# Nanobody mutations against a Streptosporangiales anti-sigma factor antagonist

The site on this anti-sigma factor antagonist from Streptosporangiales posed a problem of mixed chemistry. Its mostly helical surface placed leucine, valine and methionine beside polar and charged groups, so a binder had to cover the greasy parts while replacing the hydrogen bonds that the polar parts would otherwise make with water. All structures and binding outcomes here were predicted by computer, and none was measured.

Target sequence: MLEESRTTLVVIDMSGVEFCDSTGMNVLLAALKRLRERDGTLELAAPRPAVRKILQVTGLDSVFTVHEAVPEKLLTSEPQ

Starting nanobody (VHH): QVQLVESGGGLVQPRGSLRLSCAASGFTSNIELVSWYRQAPGKEREMVSTINIRKGPTNYSDSVKGRFTISRDNAKNTVYLHMNSLKPEDTAVYYCNAFNGNKNPWGQGTQVTVSS

Predicted starting complex, target first:
Amino acid sequence: MLEESRTTLVVIDMSGVEFCDSTGMNVLLAALKRLRERDGTLELAAPRPAVRKILQVTGLDSVFTVHEAVPEKLLTSEPQ
Amino acid sequence: QVQLVESGGGLVQPRGSLRLSCAASGFTSNIELVSWYRQAPGKEREMVSTINIRKGPTNYSDSVKGRFTISRDNAKNTVYLHMNSLKPEDTAVYYCNAFNGNKNPWGQGTQVTVSS
């Protein structure tokens, strides 16, 4: 089944994000909820230490799946 | 839209205890986290504790770890902050808010005063 692979999983590479406040975290949460409505999900990857601390302090690390590094399948960036 | 109302504040002696309540109404089924914050006069609002109301994990700021406990009663749409071993520096207006993917307005808060 090919229909679910591209439109149902979003992984956000956070390695370039220096700061993310509560407004930004709520935007990510809204995106996660919208993807869940379509049987998809949103995951976070490679948060910098400051963002990782915010996720811990807010408890959002219990809501988002957080990868310490960008998964290998994402390192082959699609040309499209 | 979700509304959150704080209660349970008061005047307490040092080393005393209080239980704060955060009652939620409106679209409460969307709430992922409920957090307690506090704001002392002249200071910025700071996060105190958070609970994932779906899954149960809790988190605490370093200043309250071991003294405060957050808990939930999902049947009543209420989150509690149990405060023990209170210190004068805990004096603040306490607020709760939610992470549900929307911007939620702050409530009036509940005053906690720990006499010195």

Numbering is sequential along each chain and follows no antibody scheme. Each variant was made from, and compared with, the best design so far, called the parent.

## T50N and N59V

In the binder's CDR2, Thr50 lay against target Thr58 and hydrogen-bonded to its backbone, while Asn59 bonded to the backbone of target Gln56 and Val57. Per the model, T50N with N59V probably impaired recognition of the target. No reliable pose emerged, but valine cannot form side-chain hydrogen bonds, which may have contributed.

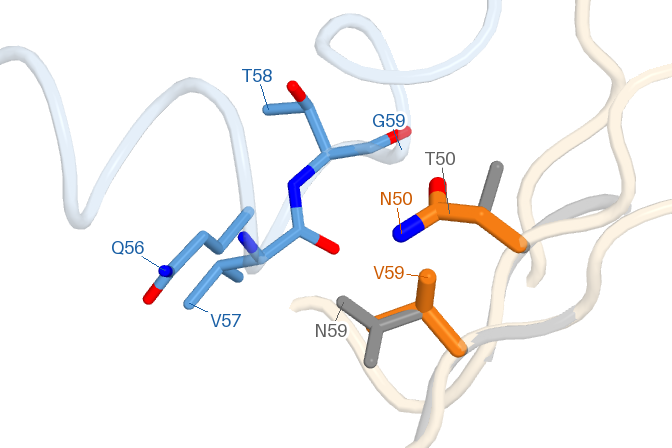
T50N and N59V overlaid on the parent's pose near target Gln56, Val57 and Thr58, with old side chains gray, new ones orange and target residues blue. In every panel, a dashed line is a polar contact in that particular model; the text follows the consensus of the predictions, so the two can differ.

## F99V and G101L

In CDR3, Phe99 rested on target Ser22 and Leu60, and Gly101 made a backbone hydrogen bond to target Asn26. Compared with the parent, the binder carrying F99V and G101L showed a loss of predicted affinity. Its placement was uncertain. Valine may have covered too little surface, or leucine may have crowded the loop.

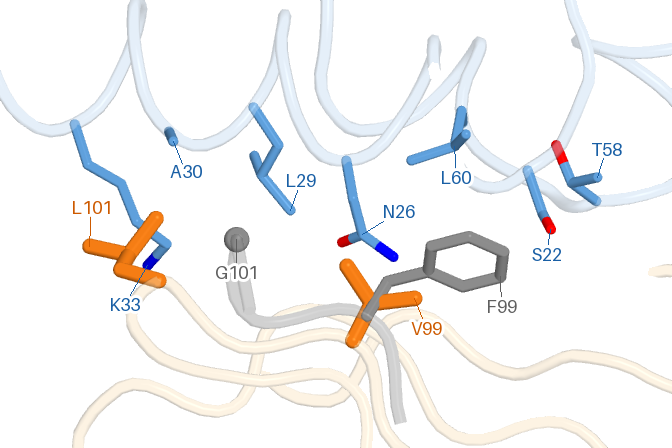
F99V and G101L on the parent's pose, near target Ser22, Asn26 and Leu60.

## L33G and G101S

Leu33 in CDR1 contacted target Gly59, Leu60 and Val63, while the Gly101 backbone bonded to target Asn26. L33G with G101S was predicted to render the binder less potent. The new contacts could not be established, though both mutations could have altered loop shape by removing or adding a side chain.

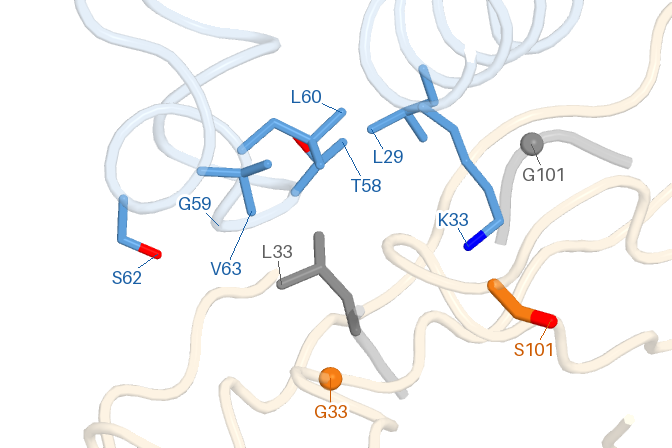
L33G and G101S with target Leu29, Lys33, Leu60 and Val63.

## L33Y, N52Y and N59P

Binder Leu33 sat on the patch around target Leu60, Asn52 bonded to target Ser62, and Asn59 to the target backbone. Predicted affinity for the L33Y, N52Y and N59P variant fell sharply. No dependable complex was obtained. Two bulky rings may have been hard to accommodate, and proline could not supply the amide's hydrogen bonds.

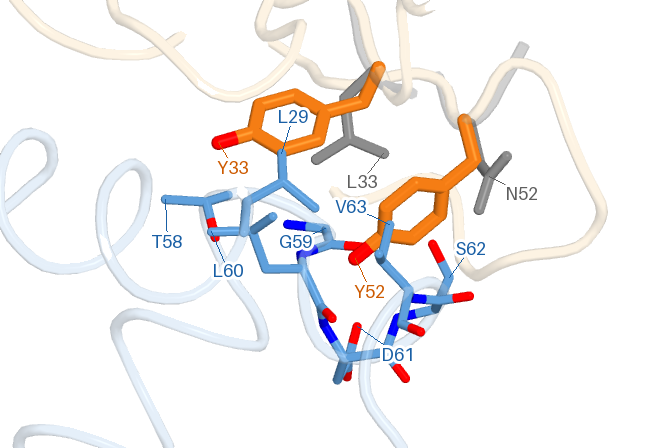
L33Y and N52Y on the parent's pose, near target Leu60, Ser62 and Val63.

## E32N and F99L

Glu32 in CDR1 touched target Leu29, Lys33 and Val63 and formed salt bridges with target Lys33 and Arg36. Binder Phe99 met target Ser22 and Leu60. Per the model, E32N with F99L probably weakened recognition. The pose was unresolved, leaving the lost charge and the lost ring both plausible causes.

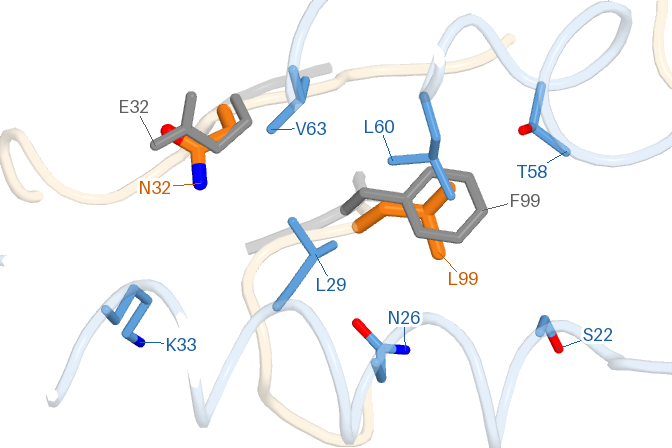
E32N and F99L with target Ser22, Leu29, Lys33 and Leu60.

## N30E, R54W and N102Q

Asn30 in CDR1 made a backbone hydrogen bond to target Lys33, Arg54 in CDR2 lay near the like-charged target Arg36, and Asn102 in CDR3 grazed target Asn26. The binder carrying N30E, R54W and N102Q showed essentially no change in predicted affinity.

Glu30 kept the backbone bond and added a salt bridge to target Lys33, Trp54 found no lasting partner, and Gln102 stayed marginal. Binder Lys55 lost its bond to the backbone of target Ser62, perhaps offsetting the better charge pairing. The starting design remained the parent.

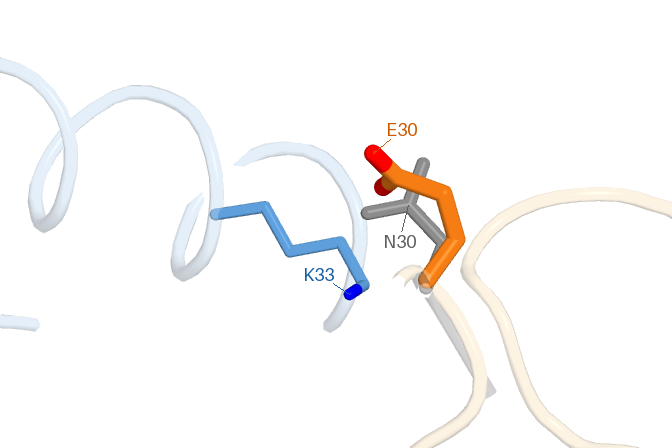
N30E beside target Lys33.

## L33A and A98S

Binder Leu33 covered target Gly59, Leu60 and Val63, whereas Ala98 in CDR3 had no stable contact. L33A with A98S was predicted to make the binder more potent, and this variant became the parent.

The pose shifted. Ala33 settled against target Thr58, and Ser98 made a backbone hydrogen bond to target Asn26. Binder Glu32, Thr50 and Asn97 gained packing against target Leu60, Val57 and Ser22, respectively. Glu32 left target Leu29, and binder Asn52 and Lys55 lost their bonds to target Ser62. A smaller residue at position 33 may have allowed the binder to reseat, but neither mutation was tested alone.

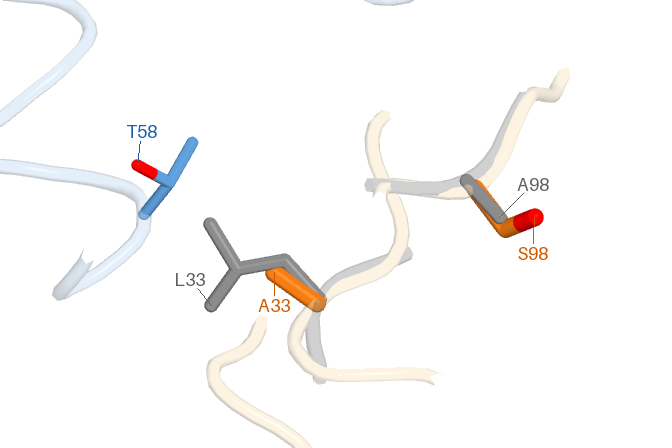
L33A and A98S with target Thr58, the old binder superimposed on the new pose.

## N59I and G101S

Binder Asn59 now leaned on target Val57, and the Gly101 backbone still bonded to target Asn26. Predicted affinity for the N59I and G101S variant dropped steeply. There was no trustworthy pose to explain why. A branched side chain may have fitted poorly at 59, or serine may have restricted CDR3.

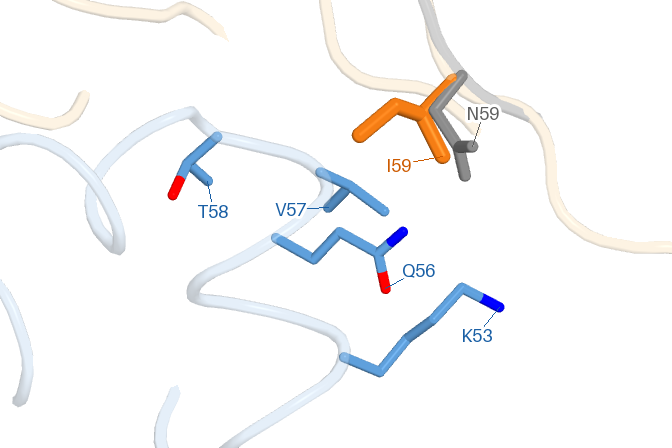
N59I on the parent's pose, near target Gln56, Val57 and Thr58.

## F99L and G101K

Binder Phe99 now contacted target Ser22, Met25, Ile54, Thr58 and Leu60, close to the bond between Gly101 and target Asn26. Per the model, F99L with G101K probably impaired recognition severely. The binder could not be placed with confidence. Leucine may have underfilled this largely hydrophobic patch, and lysine may have been repelled by target Lys33.

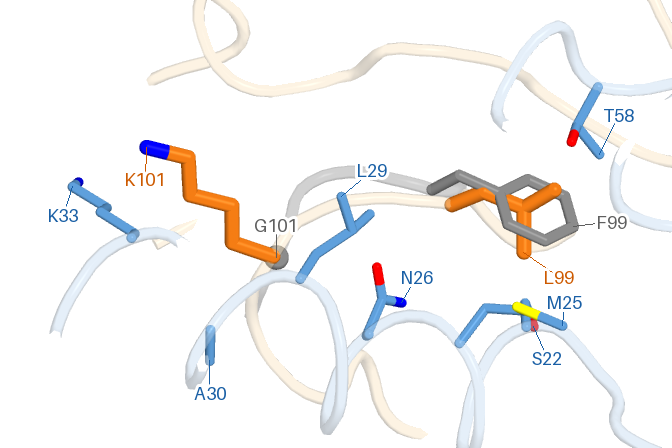
F99L and G101K on the parent's pose, near target Met25, Asn26 and Lys33.

## A33L, F99L and N102K

Binder Ala33 touched target Thr58, Phe99 occupied its hydrophobic patch, and Asn102 now made a backbone bond to target Asn26. Relative to the parent, the binder carrying A33L, F99L and N102K lost predicted affinity. Its contacts were undetermined, but restoring Leu33 may have opposed the shifted pose just as the ring at 99 was removed.

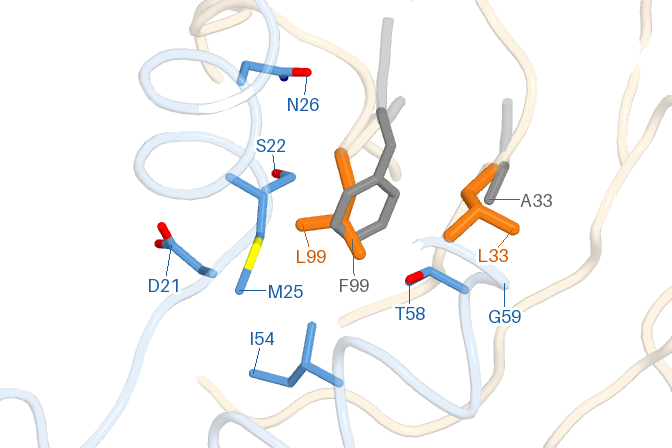
A33L and F99L on the parent's pose, near target Met25, Ile54 and Thr58.

## F99L and N102R

Binder Phe99 reached from target Ser22 to Leu60, and the Asn102 backbone engaged target Asn26. F99L with N102R was predicted to leave the binder far less potent. No clear pose resulted. Every F99L variant had fared worse, suggesting that leucine could not replace the broad aromatic face, although other mutations always accompanied it.

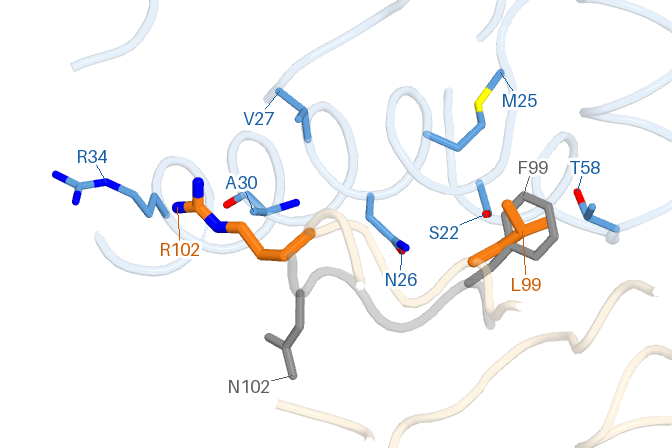
F99L and N102R on the parent's pose, near target Met25, Asn26 and Arg34.

## N52Y and F99V

Binder Asn52 only brushed target Thr58 and Gly59, while Phe99 packed broadly around target Met25 and Leu60. Predicted affinity for the N52Y and F99V variant went down greatly. With the geometry uncertain, too much bulk at 52 and too little at 99 were both possible reasons.

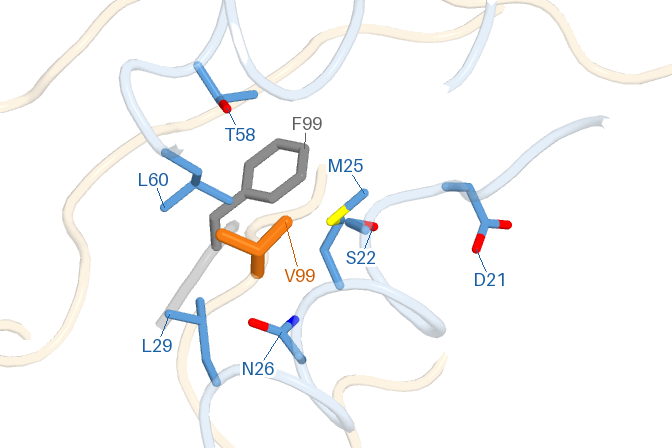
F99V on the parent's pose, near target Ser22, Met25 and Leu60.

## A33P and N52Y

Binder Ala33 lay against target Thr58, and Asn52 skimmed that residue and target Gly59. Per the model, A33P with N52Y probably impaired recognition. No convincing arrangement was found. Proline may have distorted CDR1, or tyrosine may have lacked room.

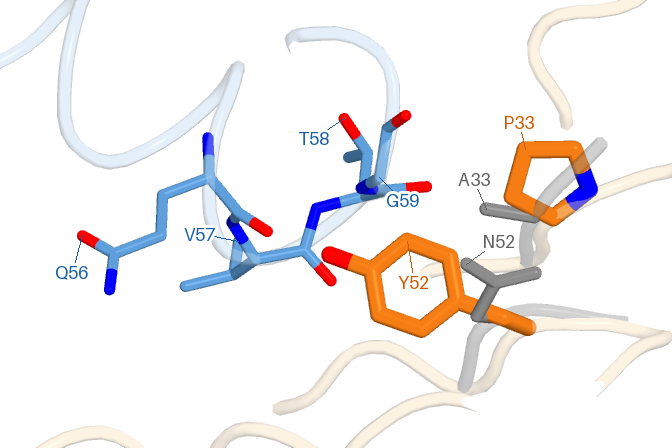
A33P and N52Y on the parent's pose, near target Val57, Thr58 and Gly59.

## A33Y and K55Y

The Ala33 contact was with target Thr58, while Lys55 in CDR2 scarcely reached target Ser62. Compared with the parent, the binder carrying A33Y and K55Y showed a large loss of computed affinity. Its pose was unreliable, but both variants with Tyr33 had fallen far, consistent with limited space there.

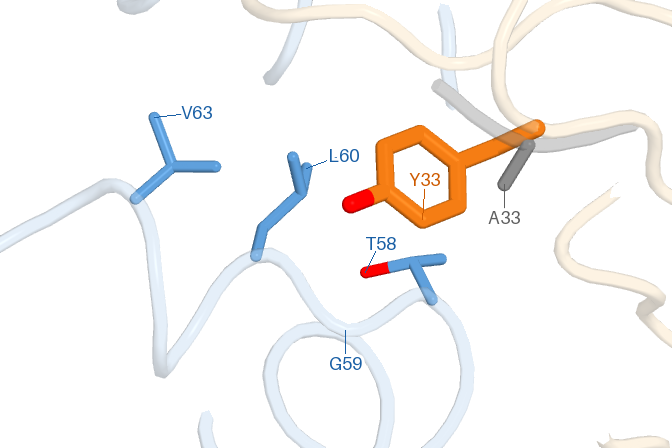
A33Y on the parent's pose, near target Thr58, Leu60 and Val63.

## P57R and N100D

Pro57 in CDR2 had no persistent contact, and Asn100 in CDR3 made a backbone bond to target Asn26. P57R with N100D was predicted to render the binder more potent, and both mutations were carried forward.

Arg57 hydrogen-bonded to the backbone of target Gln56, and Asp100 kept the bond to target Asn26. Binder Asn52 gained a bond to the backbone of target Thr58, while Thr50 lost its packing against target Val57. Arginine's reach may have helped, as may an acidic residue near target Lys33.

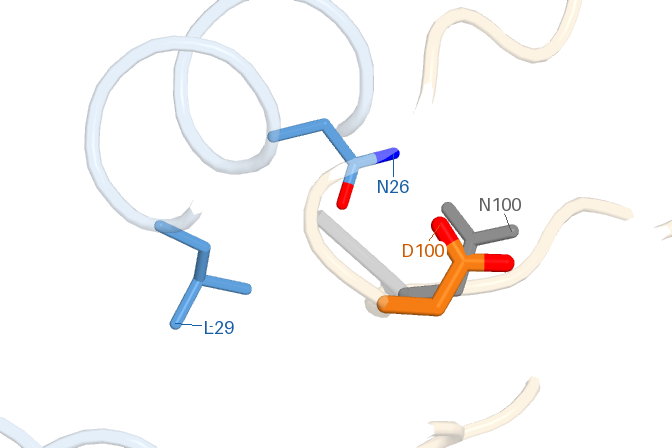
N100D with target Asn26 and Leu29.

## K55I, N102Q and K103G

Binder Lys55 grazed target Ser62, the Asn102 backbone bonded to target Asn26, and Lys103 in CDR3 had no regular partner. Predicted affinity for the K55I, N102Q and K103G variant went up, making it the parent.

Ile55 packed against target Ser62, while Gln102 and Gly103 lightly touched target Asn26. Binder Glu32 gained packing against target Leu29 and a salt bridge with target Lys33, and Asn52 added a bond to the backbone of target Gly59. Ala33 lost contact with target Thr58. Closer CDR2 packing or reduced positive charge could explain the gain.

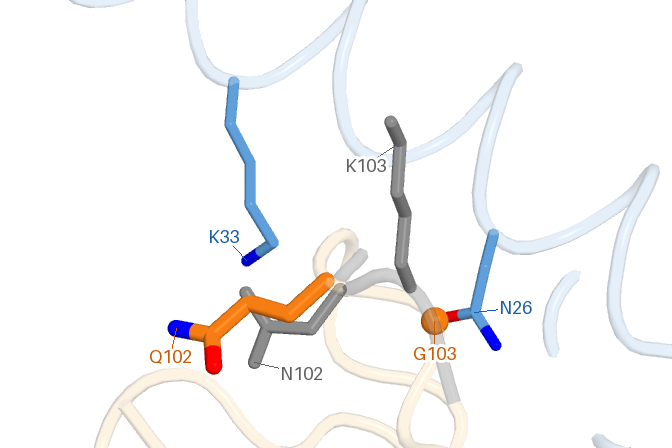
N102Q and K103G with target Asn26 and Lys33.

## I55M, S98T and G101S

Binder Ile55 rested on target Ser62, and Ser98 and Gly101 both made backbone bonds to target Asn26. Per the model, I55M, S98T and G101S together probably reduced recognition.

Thr98 kept its bond, but Met55 hardly met target Ser62, and Ser101 traded its bond for packing against target Leu29 and Lys33. Binder Ala33 regained target Thr58, while Glu32 lost its salt bridge to target Lys33 and Asn52 lost its hold on target Gly59. The new packing apparently did not repay the lost polar contacts.

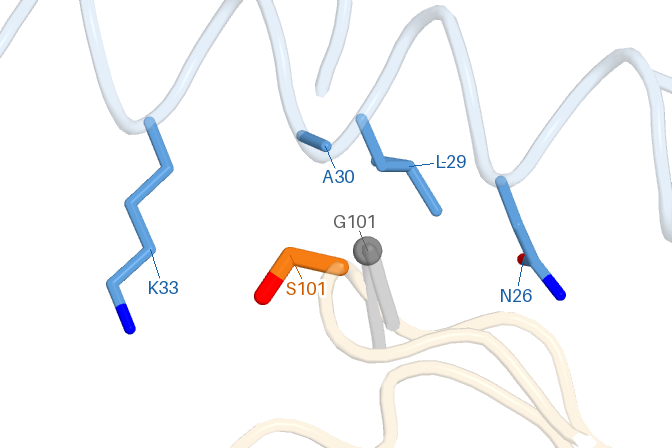
G101S with target Asn26, Leu29 and Lys33.

## T58I and G103A

The binder's own Thr58, in CDR2, made no sustained contact, and Gly103 just reached target Asn26. T58I with G103A was predicted to make the binder more potent, and both were kept.

Neither new residue held the target, although binder Gln102 gained a backbone bond to target Asn26. Direct contacts at the mutated positions did not explain the result, which may have reflected a change in loop conformation.

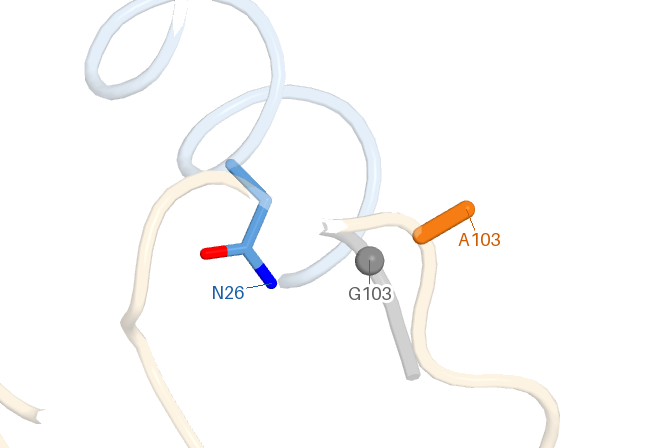
G103A with target Asn26.

## N52Y, S98K and N104Q

Binder Asn52 bonded to the backbone of target Thr58 and Gly59 and packed against the latter. In CDR3, the Ser98 backbone bonded to target Asn26, which Asn104 only brushed. Predicted affinity for the N52Y, S98K and N104Q variant fell sharply. No secure pose emerged. Every variant with Tyr52 had lost ground, suggesting a poor fit for the ring, though lysine may also have disturbed CDR3.

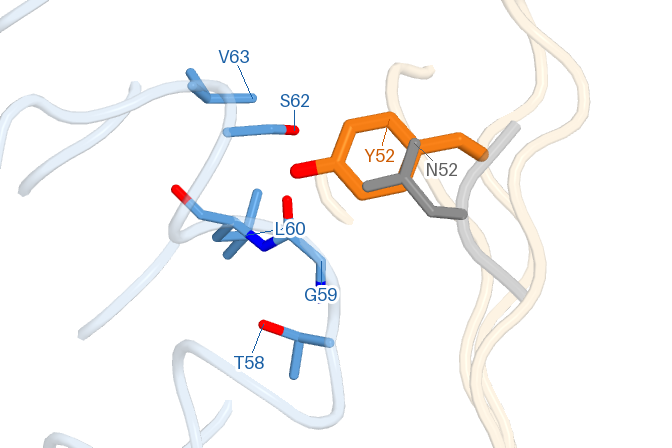
N52Y with target Thr58, Gly59 and Ser62.

## The final design

The best design was the T58I and G103A variant, which also inherited L33A, K55I, P57R, A98S, N100D and N102Q. It was predicted to bind far better than the starting nanobody, with a confidently modelled interface.

Final sequence: QVQLVESGGGLVQPRGSLRLSCAASGFTSNIEAVSWYRQAPGKEREMVSTINIRIGRINYSDSVKGRFTISRDNAKNTVYLHMNSLKPEDTAVYYCNSFDGQANPWGQGTQVTVSS

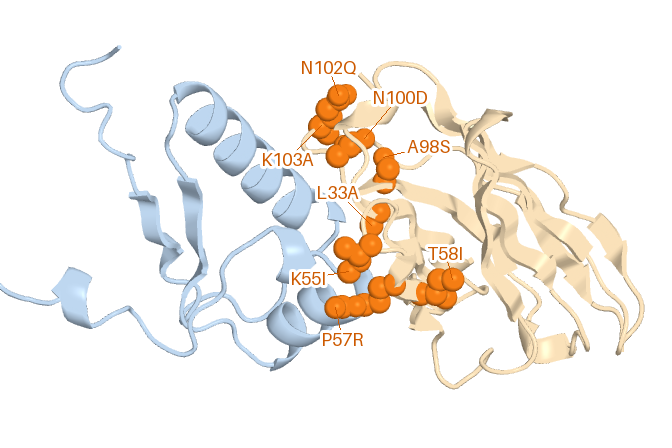
The final complex, with the target pale blue, the binder pale orange and side chains that differ from the start as orange spheres.

## What the predictions favored

In CDR3, the predictions favored an aromatic Phe99 against target Ser22, Met25, Thr58 and Leu60. Around it, Ser98, Asp100, Gly101 and Gln102 all made backbone hydrogen bonds to target Asn26, so loop shape probably mattered as much as side-chain chemistry. The backbones of Asp100 and Asn30 also engaged target Lys33. In CDR1, Glu32 packed against target Leu29 and Leu60, next to a small alanine at 33.

In CDR2, the favored side chains were a compact amide at 52, bonding to the backbone of target Thr58 and Gly59, and a long cationic Arg57, bonding to the backbone of target Gln56 and pairing with target Asp61. Binder Ile55 supplied aliphatic packing against target Ser62, and Thr50 and Asn59 lay against target Val57.

The predictions argued against leucine or valine at binder position 99, any of the tested side chains at 101, tyrosine at 33 or 52, nonpolar replacements for Asn59, and positive charge at 98 or 102. Because mutations always came in combinations, each of these preferences remained an inference.